Interviewer: The target is a bacterial DUF385 domain-containing protein.

Target sequence: MNPWRLINPIISLLARSPLHFVISHQLLVVSFTGAKSGKQYLVPLSYHKHSSSYTCVTLRSNIWWRNLKSLPKTKIWLKGHLVDVDLTLEFKDDKNVEKTLREIVTDNRIEAFFANIKLQKDGQPIQNDLFKAAQLHTVLTFKLSS

Starting minibinder sequence: MTLEELEKEHEALLEEAKEEGYGDFVENFVNFVAVAFEAFGGDLDKEKDRKKFLSDMIKAIKEILS

This is the structural model for those sequences.
Amino acid sequence: MNPWRLINPIISLLARSPLHFVISHQLLVVSFTGAKSGKQYLVPLSYHKHSSSYTCVTLRSNIWWRNLKSLPKTKIWLKGHLVDVDLTLEFKDDKNVEKTLREIVTDNRIEAFFANIKLQKDGQPIQNDLFKAAQLHTVLTFKLSS
Amino acid sequence: MTLEELEKEHEALLEEAKEEGYGDFVENFVNFVAVAFEAFGGDLDKEKDRKKFLSDMIKAIKEILS
Repeated sequence: MNPWRLINPIISLLARSPLHFVISHQLLVVSFTGAKSGKQYLVPLSYHKHSSSYTCVTLRSNIWWRNLKSLPKTKIWLKGHLVDVDLTLEFKDDKNVEKTLREIVTDNRIEAFFANIKLQKDGQPIQNDLFKAAQLHTVLTFKLSS
Repeated sequence: MTLEELEKEHEALLEEAKEEGYGDFVENFVNFVAVAFEAFGGDLDKEKDRKKFLSDMIKAIKEILS
């Protein structure tokens, strides 16, 4: 099922509100089959795009991403299109997570708030918040398959 | 509608979405919108803001389920 069928009604409703900027925010939807249930799952994530890579973060305590540990490839929905991607996960090296989080949250109030990181007036993250958040998050990097 | 009535209707619609197979996705997206709302100065502990938010989410979920 195309998850944009579900997202679009909410977007249309929000288009006339102060939250209209949320609907143009960069979202992808991860599509995967649950290892235990065999059911299809759809998980929306904000992303930071760099070249052909789409970087997302989620709480390390979440269970859903652990279904992806054994899957070097998966599918994501980008702007209503299902695409095949290579997947890498970072949840062991907190310094790598920290570097990624800094890149994602700098000058980005929505991403900073999702990660529980306060931003200084110049848009840079408070270092203590960034350090703590890095211990609590997993990075998912989706790279378009060649 | 009162805040209590809106909360009950919202919860009922979330349960209906789960029964239709949308539950996890719909709930996750509603939470995303809630976080964005607060990031831009909204206060979901404030009755006025919470009522408006729930009214909008109820309308959106009904459209999804229609």

Every structure and binding effect discussed here is computed, not measured.

The first round pairs Y22K with F40R. True or false: they would cost the binder some of its binding.

Designer: True, predicted binding is lost. Binder Tyr22, in a loop, and Phe40, in helix 2, both trade aromatic rings for positive charges. Neither version settles into a reliable pose, so contacts cannot explain the loss. The starting sequence remains the working design.

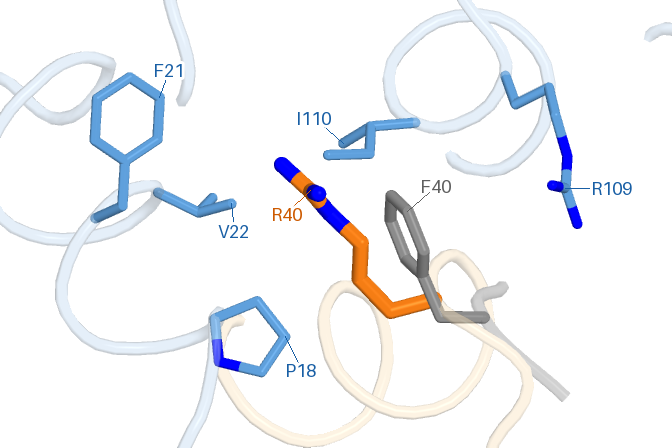
F40R is shown with target Pro18, Val22 and Ile110, with the old side chain gray, the new one orange and target residues blue. These views use one predicted model apiece and draw its polar contacts as dashes; the text goes by what most predictions agree on, which may be fewer bonds.

Interviewer: Any binding penalty from M57K with A60S?

Designer: Yes, a predicted penalty. Both make the binder's helix 3 more polar, which may remove useful hydrophobic surface. The pose is still uncertain, and neither mutation can be blamed alone.

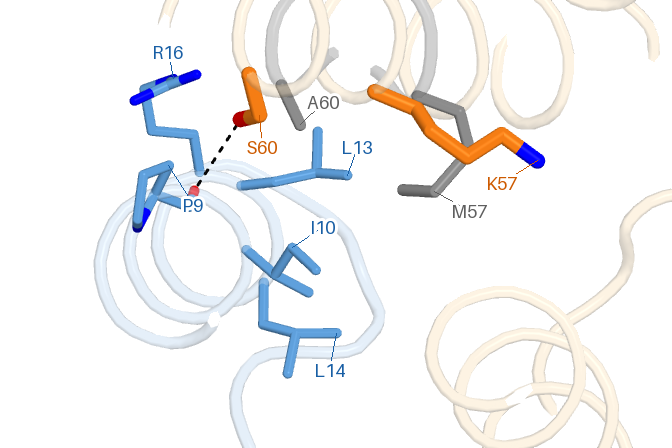
M57K and A60S are shown with target Pro9, Ile10, Leu13 and Leu14.

Interviewer: Is F25M a neutral change as far as binding goes?

Designer: No, it's predicted to be detrimental. A rigid ring in the binder's helix 2 becomes a flexible chain. The ring may offer a better packing surface, though there is no dependable pose to confirm that.

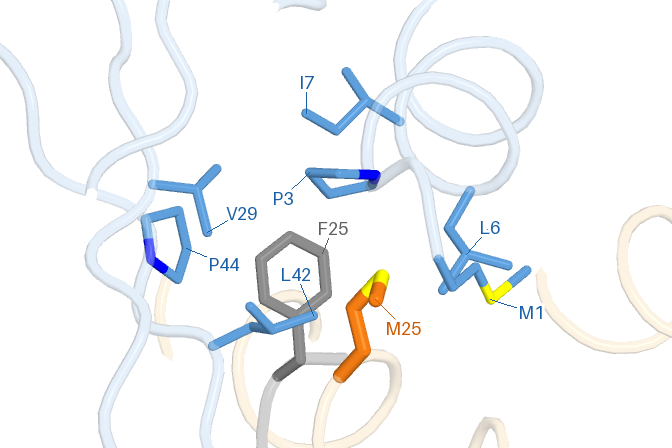
F25M appears with target Pro3, Val29, Leu42 and Pro44.

Interviewer: Would you expect Y22E to help this binder engage the target?

Designer: No, it should hinder engagement. Both charges have now fared worse at this binder loop position, although lysine came with another mutation. With the placement unresolved, a preference for a ring is only an inference.

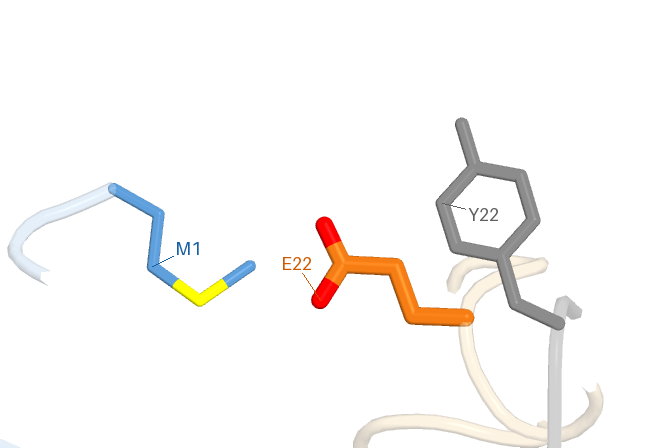
Y22E is shown with target Met1, with the old binder laid onto the new pose.

Interviewer: Is the A39R variant an improvement over the working design?

Designer: No, it's a predicted step backward. A small side chain in the binder's helix 2 becomes long and positively charged, and no trustworthy contacts emerge to explain the result.

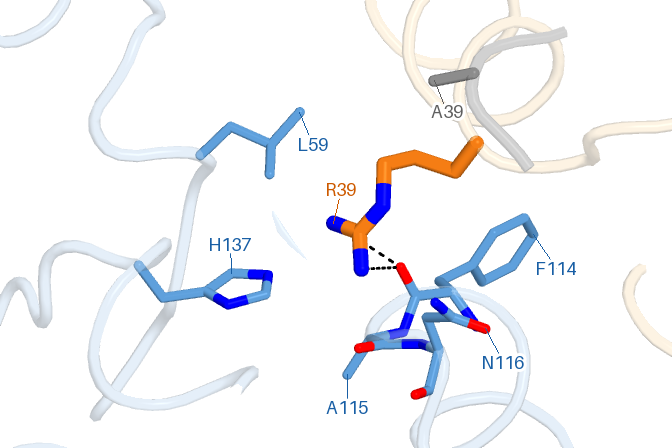
A39R is shown with target Leu59, Phe114 and His137, with the old binder laid onto the new pose.

Interviewer: Can A39K be regarded as beneficial for engagement?

Designer: No, it is computed to be detrimental, again without a clear pose. Lysine and arginine share length and charge, so either property may be unwelcome here. None of the mutations so far is kept.

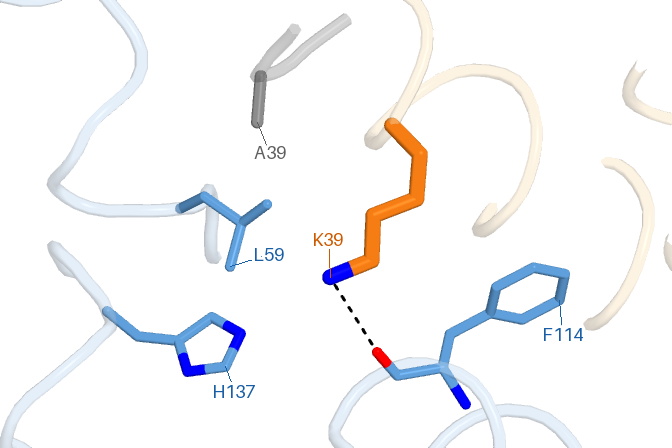
A39K appears with target Leu59, Phe114 and His137, with the old binder superimposed on the new pose.

Interviewer: True or false: N28S would cost the binder some of its binding.

Designer: False; it gains a great deal of predicted binding. The binder now takes a well-defined pose, with Ser28 in helix 2 resting against target Pro44. Serine is smaller than asparagine, so it plausibly lets the helix approach the target's strand more closely. N28S enters the working design.

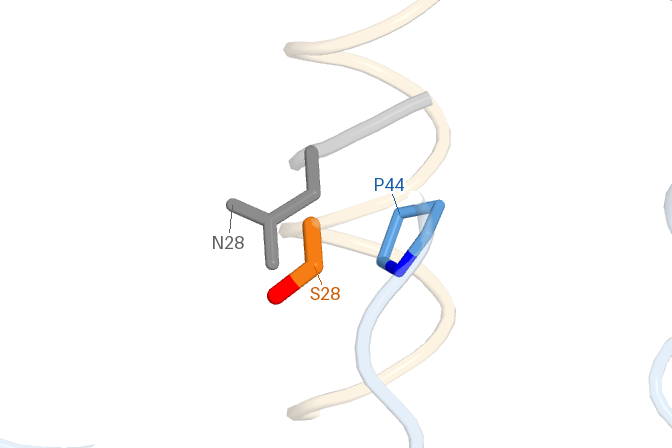
N28S is shown with target Pro44.

Interviewer: Any binding penalty from V33M with V35W?

Designer: Yes, a large predicted penalty. In helix 2, binder Val33 sits against target Ile23, and binder Val35 against target Phe113 and Phe114. With both enlarged, the pose becomes uncertain. Crowding is a reasonable guess, but either mutation could be responsible. Both valines stay.

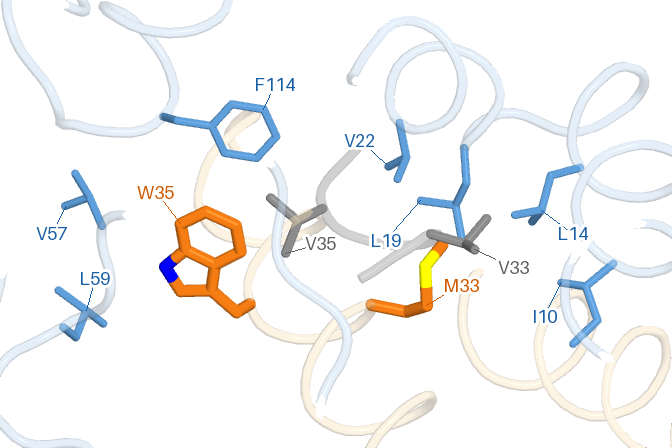
V33M and V35W appear with target Ile10, Leu19, Val22 and Phe114.

Interviewer: Is M57L a neutral change for binding?

Designer: No, it's predicted to be highly detrimental. Binder Met57 reaches from helix 3 to target Ile10, and with leucine no reliable pose remains. Both are hydrophobic, which suggests that methionine's unbranched, flexible shape matters. That would also fit the earlier loss involving lysine, which is flexible but charged.

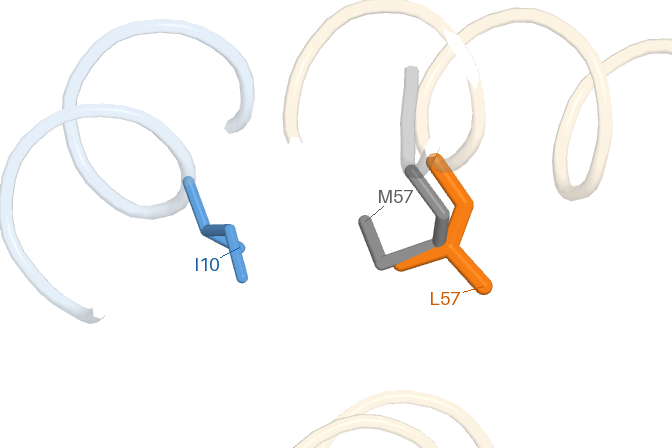
M57L is shown with target Ile10.

Interviewer: Would you expect F40L with E63A to help the binder engage?

Designer: Yes, they should help. Binder Leu40 keeps phenylalanine's contacts with target Pro18, Leu19 and Ile110 but gives up target Val22, which binder Ala36 now meets. In helix 3, binder Glu63 lies against target Pro9, whereas alanine has no steady partner. Binder Ile64 also loses its contact with target Arg5.

The smaller leucine may let helix 2 settle better, but this round cannot separate the two mutations. Both are carried forward.

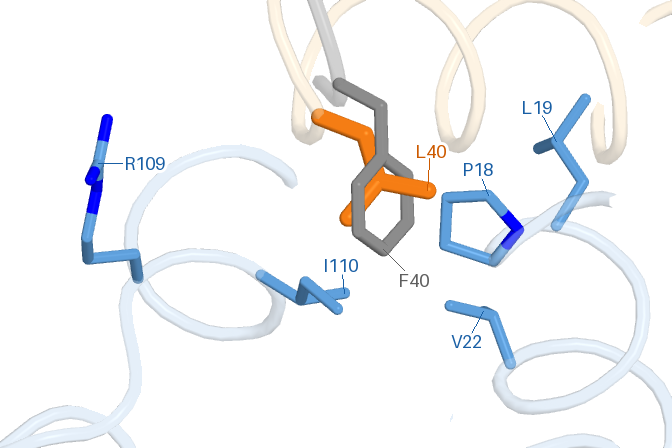
F40L is shown with target Pro18, Leu19, Val22 and Ile110.

Interviewer: Is the L40I variant an improvement over the working design?

Designer: No, its predicted binding is on par. Isoleucine meets the same target Pro18, Leu19 and Ile110, and binder Phe25 picks up target Met1. This hydrophobic patch seems to accept either branching pattern. Leucine stays.

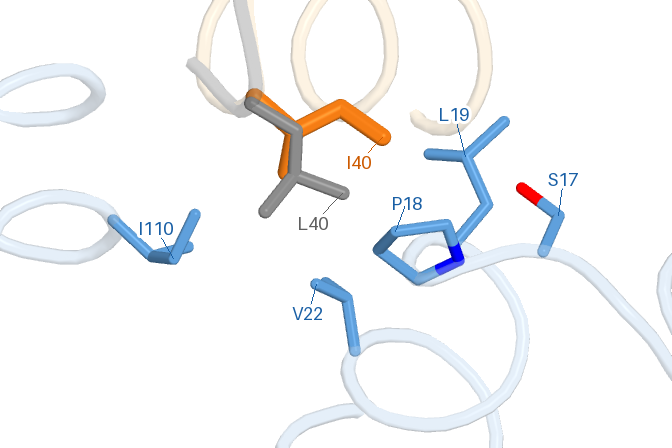
L40I appears with target Pro18, Leu19, Val22 and Ile110.

Interviewer: Can Y22W be regarded as beneficial for engagement?

Designer: Yes, it is predicted to be beneficial. Binder Tyr22 touches target Met1 and hydrogen-bonds to target Arg5. Tryptophan gives up that bond but spreads across target Met1, Asn2, Pro3 and Arg5. Binder Asp56 gains contact with target Leu13, and binder Ile64 regains target Arg5, adding a backbone hydrogen bond.

In exchange, binder Phe25, Phe32 and Ala36 lose contact with target Ile7, Pro44 and Val22, respectively. A broad aromatic face appears to suit the target's N-terminus, consistent with the poorer charged variants. Y22W joins the working design.

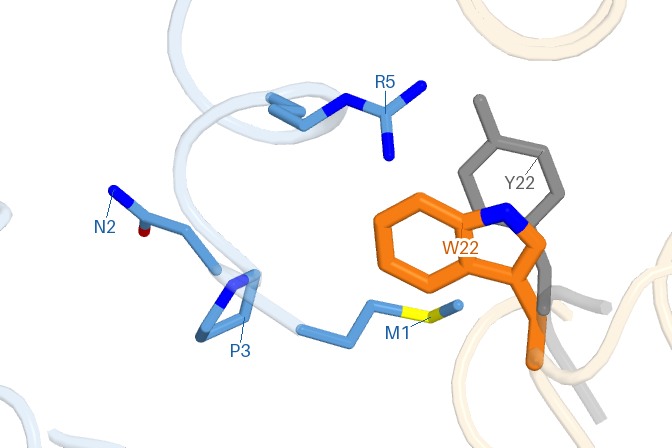
Y22W is shown with target Met1, Asn2, Pro3 and Arg5.

Interviewer: True or false: F29Y would cost the binder some of its binding.

Designer: True, much of the predicted binding is lost. Binder Phe29, in helix 2, nestles among target Leu6, Ile7, Ile10, Ile23 and Leu27. With tyrosine, the binder has no dependable placement. Its hydroxyl probably lacks room or a hydrogen-bond partner in such oily surroundings.

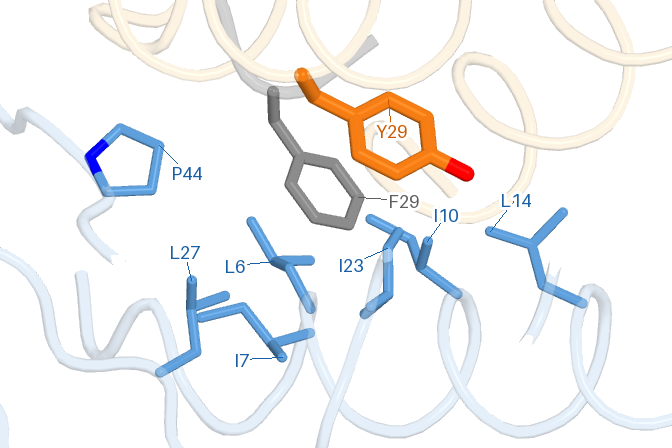
F29Y appears with target Leu6, Ile7, Ile10, Ile23 and Leu27.

Interviewer: Any binding penalty from F29I?

Designer: Yes, a heavy predicted penalty. Isoleucine keeps target Ile7 and Ile10 and adds Pro44, but loses Leu6, Ile23 and Leu27. Binder Ala36 regains target Val22, while binder Trp22 loses target Asn2 and binder Ile64 loses its hydrogen bond. Hydrophobicity alone seems insufficient without the ring's reach, so phenylalanine stays.

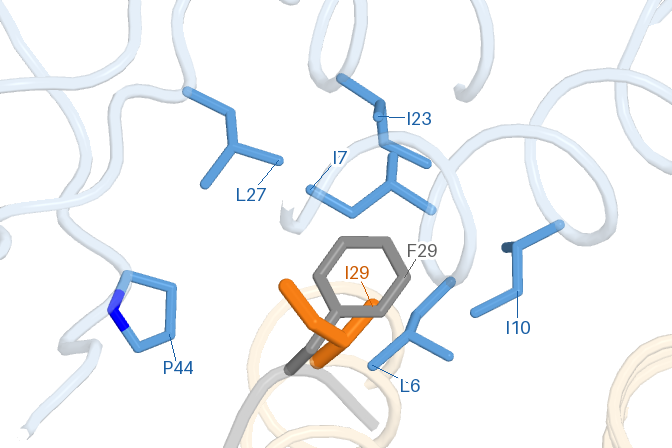
F29I is shown with target Leu6, Ile7, Ile10, Ile23, Leu27 and Pro44.

Interviewer: Is F25E with F32Y neutral as far as binding goes?

Designer: No, the pair is computed to be very detrimental. In helix 2, binder Phe25 covers target Pro3, Val29, Leu42 and Pro44, while binder Phe32 meets target Leu27, Ser46 and Phe114. The variant has no reliable pose. Burying a charge and a hydroxyl on mostly nonpolar surfaces is probably costly, though their shares are unknown.

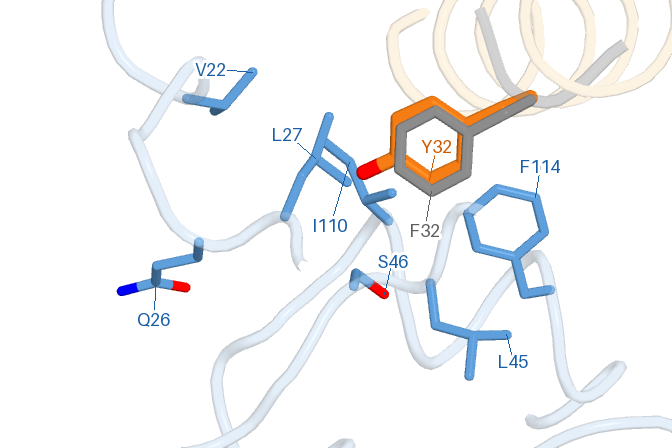
F32Y appears with target Gln26, Leu27, Ser46 and Phe114.

Interviewer: Would you expect I61W to help the binder engage?

Designer: No, it should hinder engagement greatly. Binder Ile61, in helix 3, only grazes target Leu6. Tryptophan makes fuller contact there, and binder Trp22 reaches that leucine too, but binder Val26 loses it.

Binder Phe29 also loses target Ile23, and binder Asp56 loses target Leu13, while binder Phe32 and Leu40 gain target Pro44 and Val22, respectively. The bulky ring may shift the helices out of a better fit. Isoleucine stays.

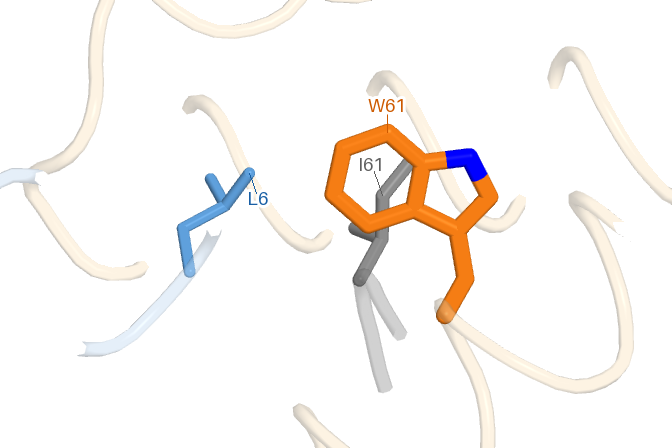
I61W is shown with target Leu6.

Interviewer: Is the F32M variant an improvement over the working design?

Designer: No, it's a large step backward in predicted binding. Methionine keeps target Leu27, Ser46 and Phe114 and adds Pro44 and Leu45, while binder Phe29 also gains target Pro44. These contacts don't explain the loss. Perhaps a rigid, nonpolar ring fills the space better than a flexible chain. The mutation is dropped.

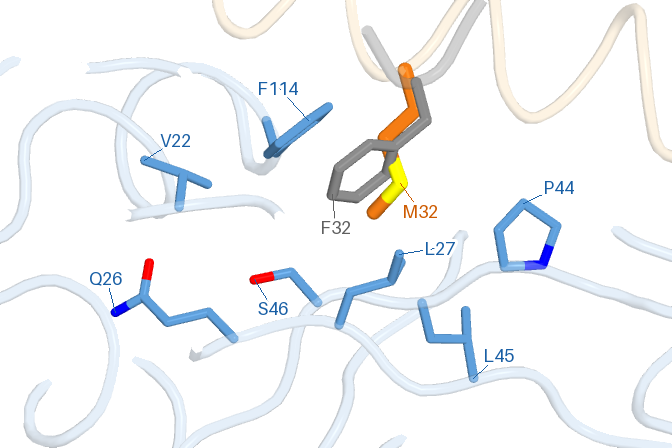
F32M appears with target Leu27, Pro44, Leu45, Ser46 and Phe114.

Interviewer: Which design comes out best overall?

Designer: The one carrying Y22W, N28S, F40L and E63A. It is predicted to bind far better than the start, with a confidently modelled interface.

Final sequence: MTLEELEKEHEALLEEAKEEGWGDFVESFVNFVAVAFEALGGDLDKEKDRKKFLSDMIKAIKAILS

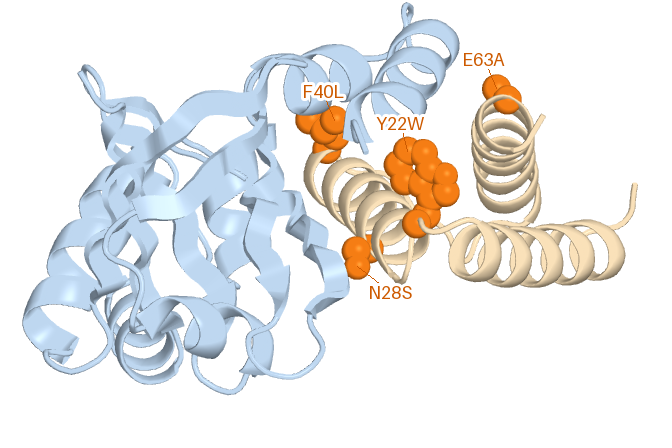
The whole final complex is shown with the target pale blue, the binder pale orange and the side chains that differ from the start as orange spheres.

Interviewer: What does this target want from a binder?

Designer: The predictions favor a closely fitted hydrophobic face on helix 2. Binder Phe25 covers target Pro3 and nearby strand residues, binder Phe29 sits in the target's leucine and isoleucine cluster, and binder Phe32 spans target Leu27 to Phe114. They also favor a small serine at binder position 28, facing target Pro44, and a broad tryptophan at binder position 22, over the target's N-terminus.

Around that core, they favor keeping binder Val33, Val35 and Ala39 compact, with either leucine or isoleucine at position 40. Helix 3 supports the interface through binder Met57 on target Ile10 and binder Ile64 on target Arg5 and Leu6.

The predictions argue against charges at binder positions 22 and 39, replacing the central phenylalanines, leucine at 57 and tryptophan at 61. The cautions against charges at 25, 40 and 57, or extra bulk at 33 and 35, rest only on paired mutations. Overall, they favor side chains whose shape fits the site, and added contacts alone do not ensure better predicted binding.